User: What is the target, and where does the binder sit on it?

Model: It is Rpo4, a subunit of DNA-directed RNA polymerase from Thermococci. The site spans a strand near its N-terminus and several neighbouring helices and loops. All structures and outcomes here are computed, and none comes from an assay.

User: The target sequence is: MIGRKKLEEHYITIAEAKELLERRHAEGLAENPEEPMFYEARVSLEHAERFAKLKPEQARELKEKLMGLFDWINERIAAKLVDILPEDYLDIRVIFAKEEYMPTPEEAEEIIKVS

The starting design, a 94-residue minibinder, is: HKKKRRRYILEFEEDGEKIEVEYAKNPELYEKLAKKFFEIIENPDDPYLVDHKYERYEDENGVEISVIKLLAVSKKDPNKIISLSLIIQEEDEN

This is the structural model for those sequences.
């Protein structure tokens, strides 16, 4: 007997979260024209509209580019970099404070250039 | 007609305590917990770093489960961790 099977898992940007919530709401409306927009979806959309700096396509493209830049940039770190778009080394230090590796100033500059 | 039935479940975790609520059973608590989470992370006096994760599952009965999880850790105190999970369960109606 197969129990619960994980089909996918992704660290996503705020822009991608907004896209997912919008798509799920649209699917609900297609099934039921009176489908309400649940509060958590409304609050998440408001949060994303305030804080997402890139469109979902742009965010996905940048996330993949950052993951290719250095081996120690995984999907979670890349998503965070896209959400913040660091402008200087201080921003980089904040993002990496809890990570196993701290970029050098030279590596941080490369991240900032790509952003 | 091919109609999907959806259940919306919210899990909120703070200080090791987890509260789970289904929208259909208690929409007021559902909405209160979501609001509480966002009020906490959007407070400029106590900044949080937030990770978003999307997971999708299928159980043995063909129920599709989508999870958007927000994990927030205070920048001031690494032991202050809160999370919010939106769980959507979908199945085809027979």
């Amino acid at each position: 007997m197969i129990g619960r099977k994980k089909l996918e898992e992704h660290y996503i940007t705020i822009a991608e979260a907004k896209e997912l919530l919008e798509r799920r709401h649209a699917e609900g409306l297609a099934e039921n024209p009176e489908e309400p927009m649940f509060y958590e979806a409304r609050v998440s959309l408001e949060h994303a509209e305030r804080f997402a700096k890139l469109k979902p396509e742009q965010a996905r493209e940048l996330k993949e580019k950052l993951m290719g830049l250095f081996d120690w940039i995984n999907e979670r770190i890349a998503a965070k970099l896209v959400d913040i778009l660091p402008e200087d080394y201080l921003d980089i230090r904040v993002i990496f404070a809890k990570e196993e590796y701290m970029p050098t100033p030279e590596e941080a500059e490369e991240i900032i250039k790509v952003s | 007609h091919k109609k999907k039935r959806r259940r919306y479940i919210l899990e909120f975790e703070e200080d090791g305590e987890k509260i789970e609520v289904e929208y259909a059973k208690n929409p007021e608590l559902y909405e209160k917990l979501a609001k509480k989470f966002f009020e906490i992370i959007e407070n400029p006096d106590d900044p949080y770093l937030v990770d978003h994760k999307y997971e999708r599952y299928e159980d043995e009965n063909g129920v599709e489960i989508s999870v958007i999880k927000l994990l927030a850790v205070s920048k001031k105190d690494p032991n202050k961790i809160i999370s919010l999970s939106l769980i959507i369960q979908e199945e085809d109606e027979n």

How do they meet?

Model: The binder's third strand pairs with the target's strand, making backbone hydrogen bonds along the stretch from target Lys5 to Ile12. Its first helix lies against target Tyr39, Val43 and His47, while its last two strands meet target Leu21 and Arg24. This design is the reference until a mutant improves on it.

User: True or false: E31Y+K53Q is predicted to make it a weaker binder.

Model: True, it is predicted to be far weaker. In the reference, binder Glu31 rests against target Tyr39, and binder Lys53 lies along target Tyr11 and forms a salt bridge with Glu9. Glutamine cannot supply that charge, but the mutant has no reliable pose, and the blame cannot be divided between the swaps.

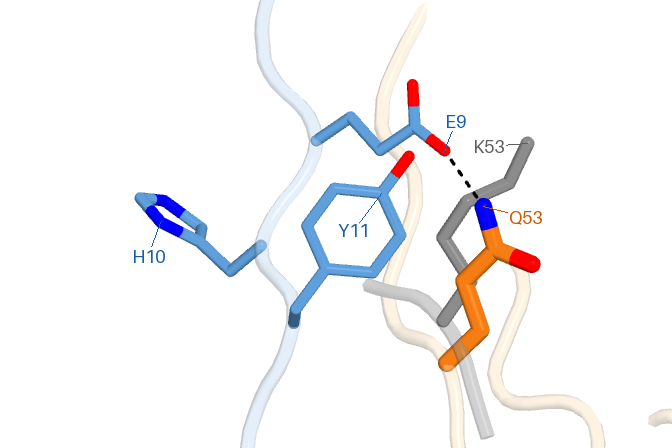
K53Q beside target Glu9, His10 and Tyr11, with the old side chain gray, the new one orange and target residues blue. Dashes in these pictures mark polar contacts in a single prediction; the discussion ignores those that don't recur across predictions.

User: After E31L+E58D, is it predicted to bind more or less avidly?

Model: Far less avidly, the prediction says, with no dependable placement. Binder Glu58 normally hydrogen-bonds to target Lys5, backbone to backbone, and touches Leu7. Aspartate is shorter and less suited to strands, which might disturb that pairing, but Glu31 changes too.

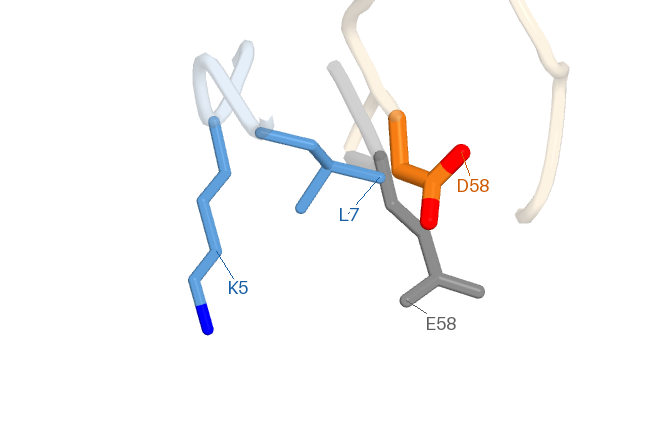
E58D with target Lys5 and Leu7.

User: So if I introduce A34H, does predicted binding go down?

Model: Yes, predicted binding drops sharply. Binder Ala34, in the first helix, nestles against target Tyr39. The mutant's position is uncertain, but a histidine ring probably needs more room than this spot offers.

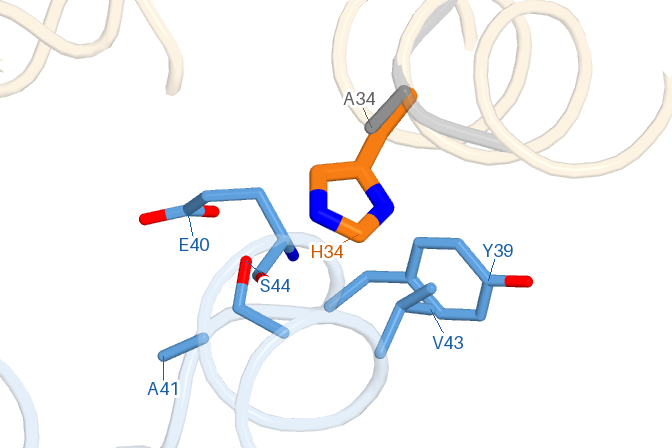
A34H laid onto the earlier design's pose, with target Tyr39, Glu40, Val43 and Ser44.

User: Is the E55D mutant predicted to bind less well than the reference?

Model: Yes, much weaker binding is predicted, and no convincing pose emerges. Binder Glu55, in the pairing strand, sits against target Glu9, a like charge. Aspartate keeps that charge while being a poorer strand former, which may explain the loss.

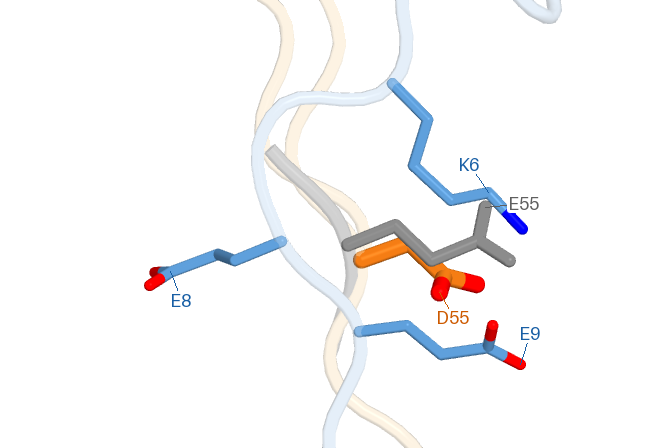
E55D near target Lys6, Glu8 and Glu9.

User: True or false: E31M weakens the modelled binding.

Model: True, the modelled binding is far weaker. This isolates binder position 31. Methionine might seem a good partner for target Tyr39, yet it yields no trustworthy complex, so a similar length is apparently not enough to replace glutamate.

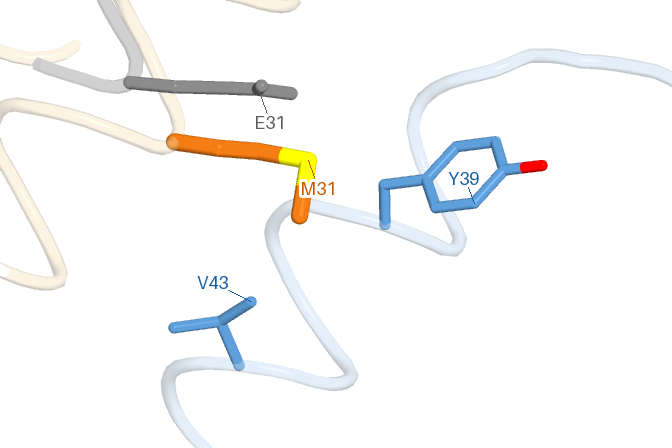
E31M with target Tyr39 and Val43.

User: After K3D, is the computed binding more or less avid?

Model: Less avid, by prediction, though the loss is milder than the earlier ones. Binder residue 3, in a loop, only grazes the target's Glu31 before and after. Putting a negative charge in place of a positive one near that glutamate plausibly costs some attraction.

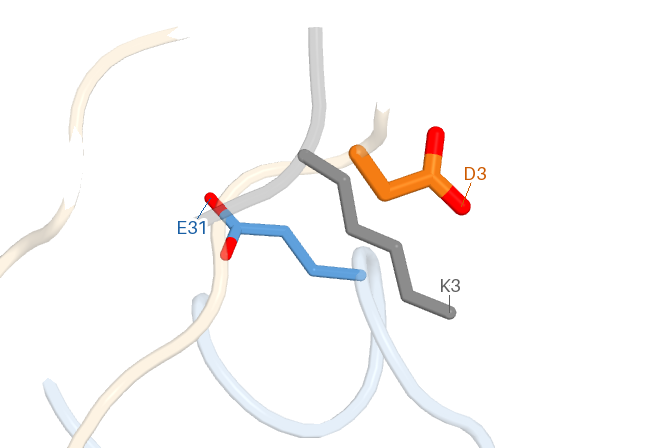
K3D near target Glu31.

User: So if I introduce E31A, is binding expected to go down?

Model: Yes, it is predicted to fall steeply, again without a settled pose. Trimming binder Glu31 fails just as methionine does, which suggests glutamate itself matters. Its contact with target Tyr39 does not reveal why.

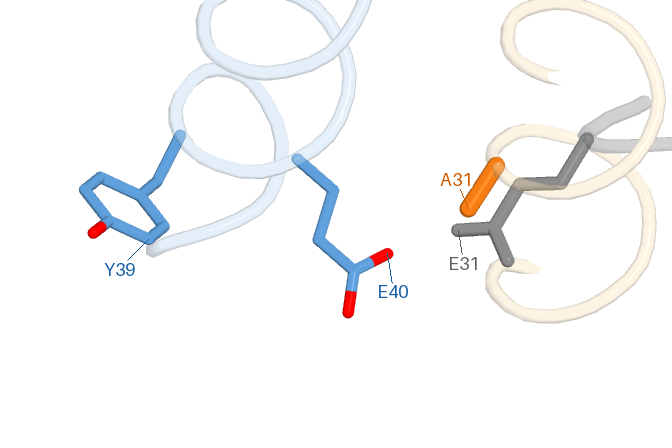
E31A with target Tyr39 and Glu40.

User: Is the D59N mutant expected to bind less well?

Model: No, comparable binding is expected. Binder residue 59, toward the end of the pairing strand, just brushes target Gly3 and Arg4 in either form. Its charge seems to matter little, and the reference stays.

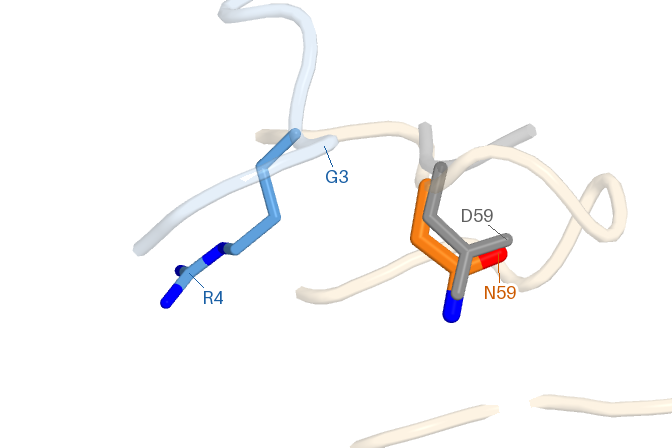
D59N near target Gly3 and Arg4.

User: True or false: D51S is predicted to make a weaker binder.

Model: True, far weaker in the prediction. Binder Asp51, early in the pairing strand, lies against target Arg76 and forms a salt bridge with Lys80. The mutant cannot be placed with confidence, probably because neutral serine gives this basic patch no countercharge.

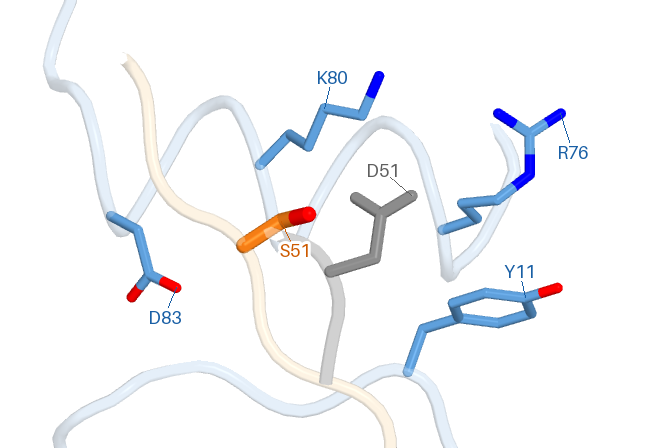
D51S among target Tyr11, Arg76, Lys80 and Asp83.

User: After I41V+E90A, is it expected to bind more or less avidly?

Model: Much less avidly, it seems from the prediction, and the docking becomes uncertain. Binder Ile41 in the first helix leans on target His47, and binder Glu90 in the last strand pairs with target Arg24. One swap trims a nonpolar contact and the other removes a charge, so either could be responsible.

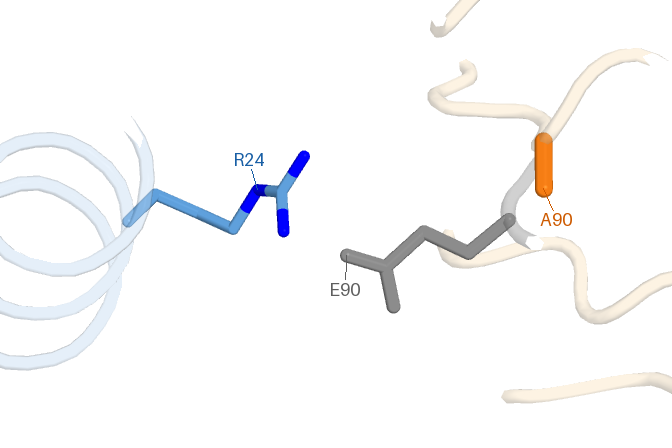
E90A beside target Arg24.

User: So if I introduce L86A, does the modelled binding go down?

Model: No, predicted binding holds steady. In the binder's last strand, alanine still touches target Glu40 as leucine does. Elsewhere, binder Leu49 and Ile68 gain contacts with target Ile84 and Arg24, respectively, while binder Glu90 loses its salt bridge. Bulk at 86 looks dispensable, but the swap is not carried forward.

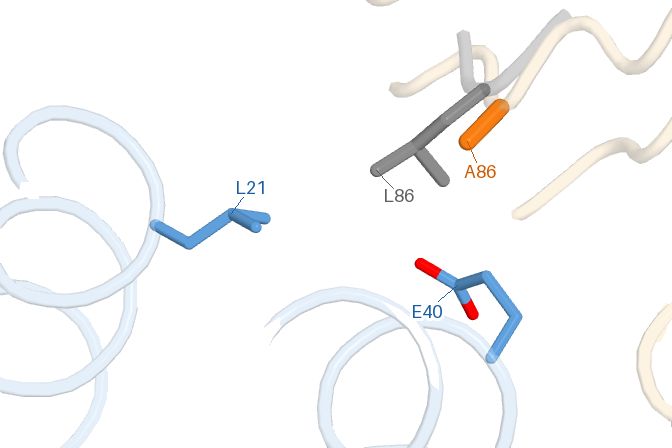
L86A with target Leu21 and Glu40.

User: Would Y23L be expected to bind less well than the reference?

Model: Yes, far weaker binding is predicted, with no credible arrangement of the pair. Binder Tyr23, in a loop, rests on target Phe38. Leucine is hydrophobic too, but may be unable to replace the ring's reach and flat face.

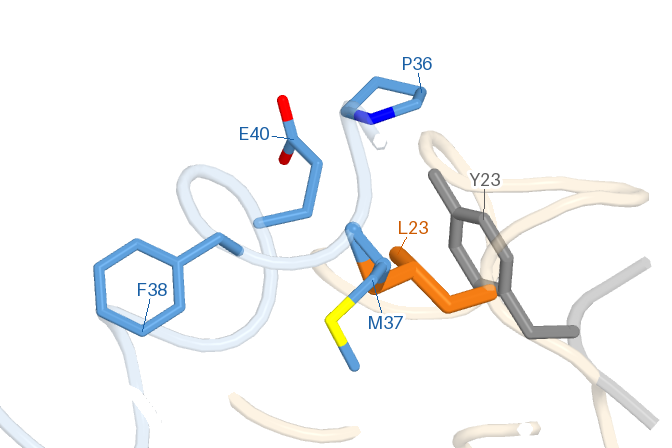
Y23L near target Pro36, Met37, Phe38 and Glu40.

User: True or false: E55I+V73T weakens the computed binding.

Model: False, the mutant is predicted to bind far more strongly and becomes the reference. Binder Ile55 only skims target Glu8 and Glu9, and the like-charge encounter with Glu9 is gone. Binder residue 73, in the fourth strand, has no consistent target contact either way. Elsewhere, binder Tyr23 gains a contact with target Glu40, while binder Tyr30 loses its hydrogen bond to it.

Relieving repulsion with a strand-friendly residue would fit both this result and E55D, but neither E55I nor V73T is tested alone.

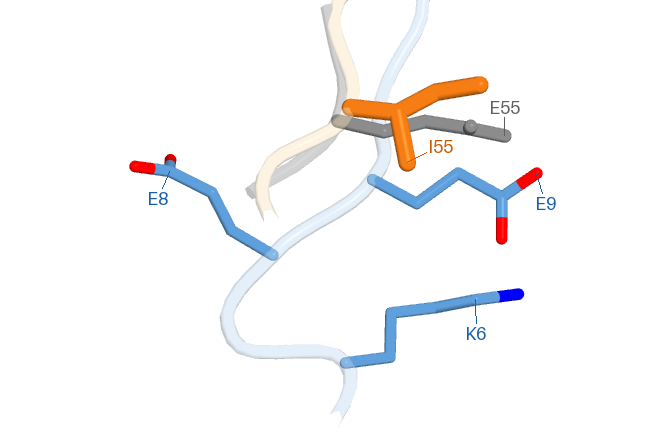
E55I beside target Lys6, Glu8 and Glu9.

User: After P78D on that reference, is predicted binding more or less avid?

Model: More avid, according to the prediction, so this mutant takes over as the reference. Binder Pro78, in a loop, already touches target Lys98. Aspartate keeps the contact and adds a salt bridge, the likely source of the gain.

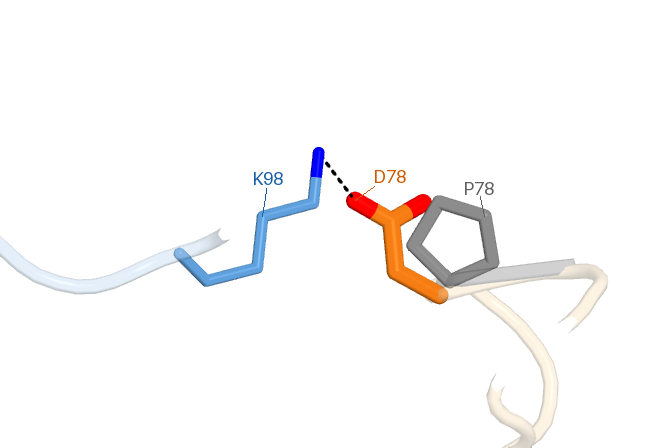
P78D with target Lys98.

User: So if I add L70F, does the computed binding go down?

Model: No, predicted binding goes up, and the swap joins the reference. Binder Leu70, in the fourth strand, has no lasting target contact, whereas phenylalanine just reaches target Ile14 and His47. Binder His52 also gains a hydrogen bond to target Asp83, and binder Ser66 and Ile68 gain contacts with target Arg24. The ring may help mostly by adjusting how the sheet sits.

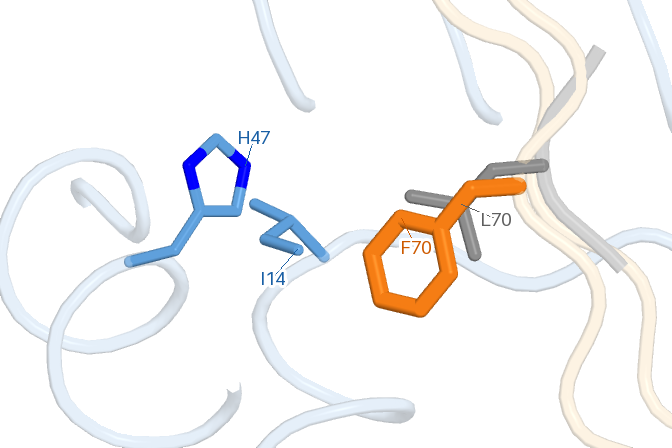
L70F near target Ile14 and His47.

User: Is Y57D+E60Q predicted to bind less well than the reference?

Model: No, similar binding is expected, so the reference stays. In the pairing strand, binder Asp57 keeps tyrosine's contact with target Arg4 and adds a salt bridge. In the following loop, binder Gln60 makes a backbone hydrogen bond with target Gly3, which Glu60 hardly reaches. These contacts do not explain the lack of gain.

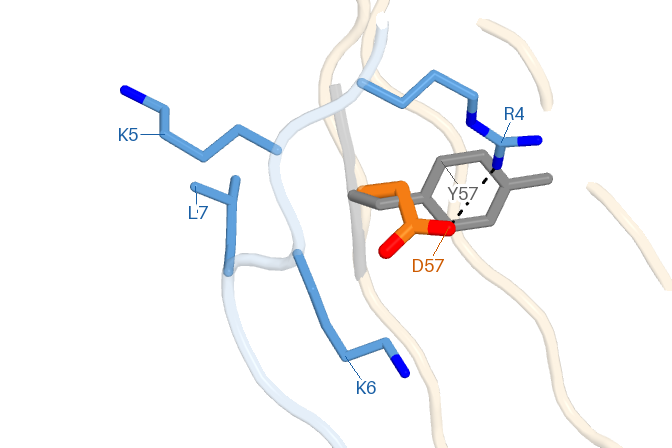
Y57D with target Arg4, Lys5, Lys6 and Leu7.

User: True or false: K35H is expected to make it a weaker binder.

Model: False; its computed binding barely shifts, and the swap is left out. In this reference, binder Lys35 in the first helix has no persistent target contact, and histidine only grazes target Val43, so there seems little to win or lose.

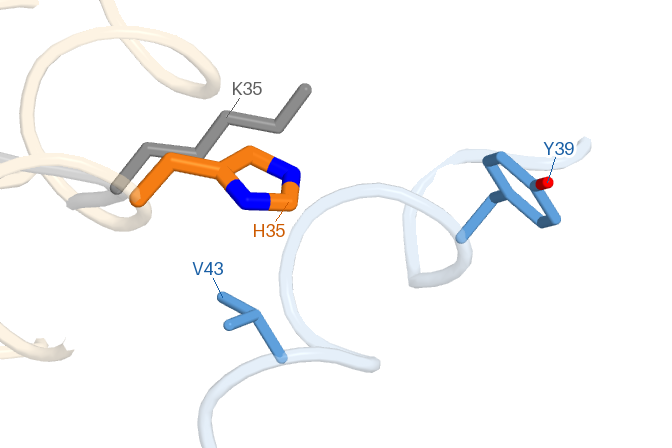
K35H near target Tyr39 and Val43.

User: Which design comes out best?

Model: The one carrying E55I+L70F+V73T+P78D. It has a confidently modelled interface and is predicted to bind far better than the start.

Its sequence is: HKKKRRRYILEFEEDGEKIEVEYAKNPELYEKLAKKFFEIIENPDDPYLVDHKYIRYEDENGVEISVIKFLATSKKDDNKIISLSLIIQEEDEN

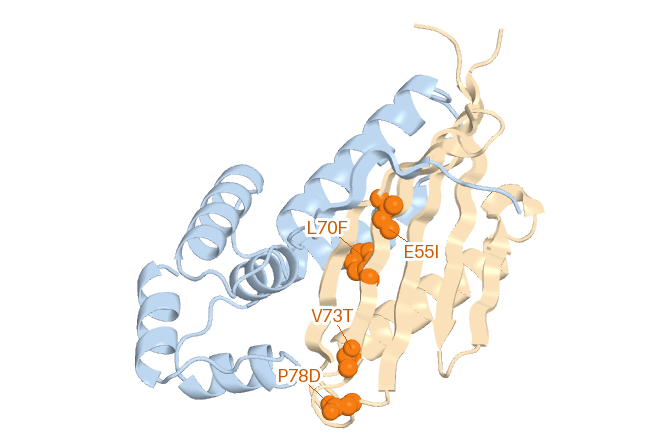
The final complex, with the target pale blue, the binder pale orange and the side chains that differ from the start as orange spheres.

User: What does this target want from a binder?

Model: The predictions favor a strand paired with the target's, through binder His52, Tyr54, Arg56 and Glu58, with complementary charges along it. In the best design, binder Asp51 meets target Lys80, Lys53 meets Glu9, and Arg56 meets Glu8. Position 55 seems to prefer an uncharged strand former, though isoleucine's gain comes together with Thr73, which ends up against target Lys98.

On the binder's helix, they favor keeping Glu31 and a small residue at 34. Binder Phe38, Ile41 and Glu42 cover the area around target His47, and binder Ile68 and Ile88 lie against target Arg24, although none of these is tested alone. The predictions also favor aromatic rings at binder positions 23 and 70, and an acid at 78 facing target Lys98.

The changes to avoid are aspartate at binder positions 3 or 55, bulk at 34, replacing Glu31 or Tyr23, and losing the charge at 51. Binder positions 35, 59 and 86 tolerate the swaps tried, and extra contacts near the target's N-terminus bring no predicted gain.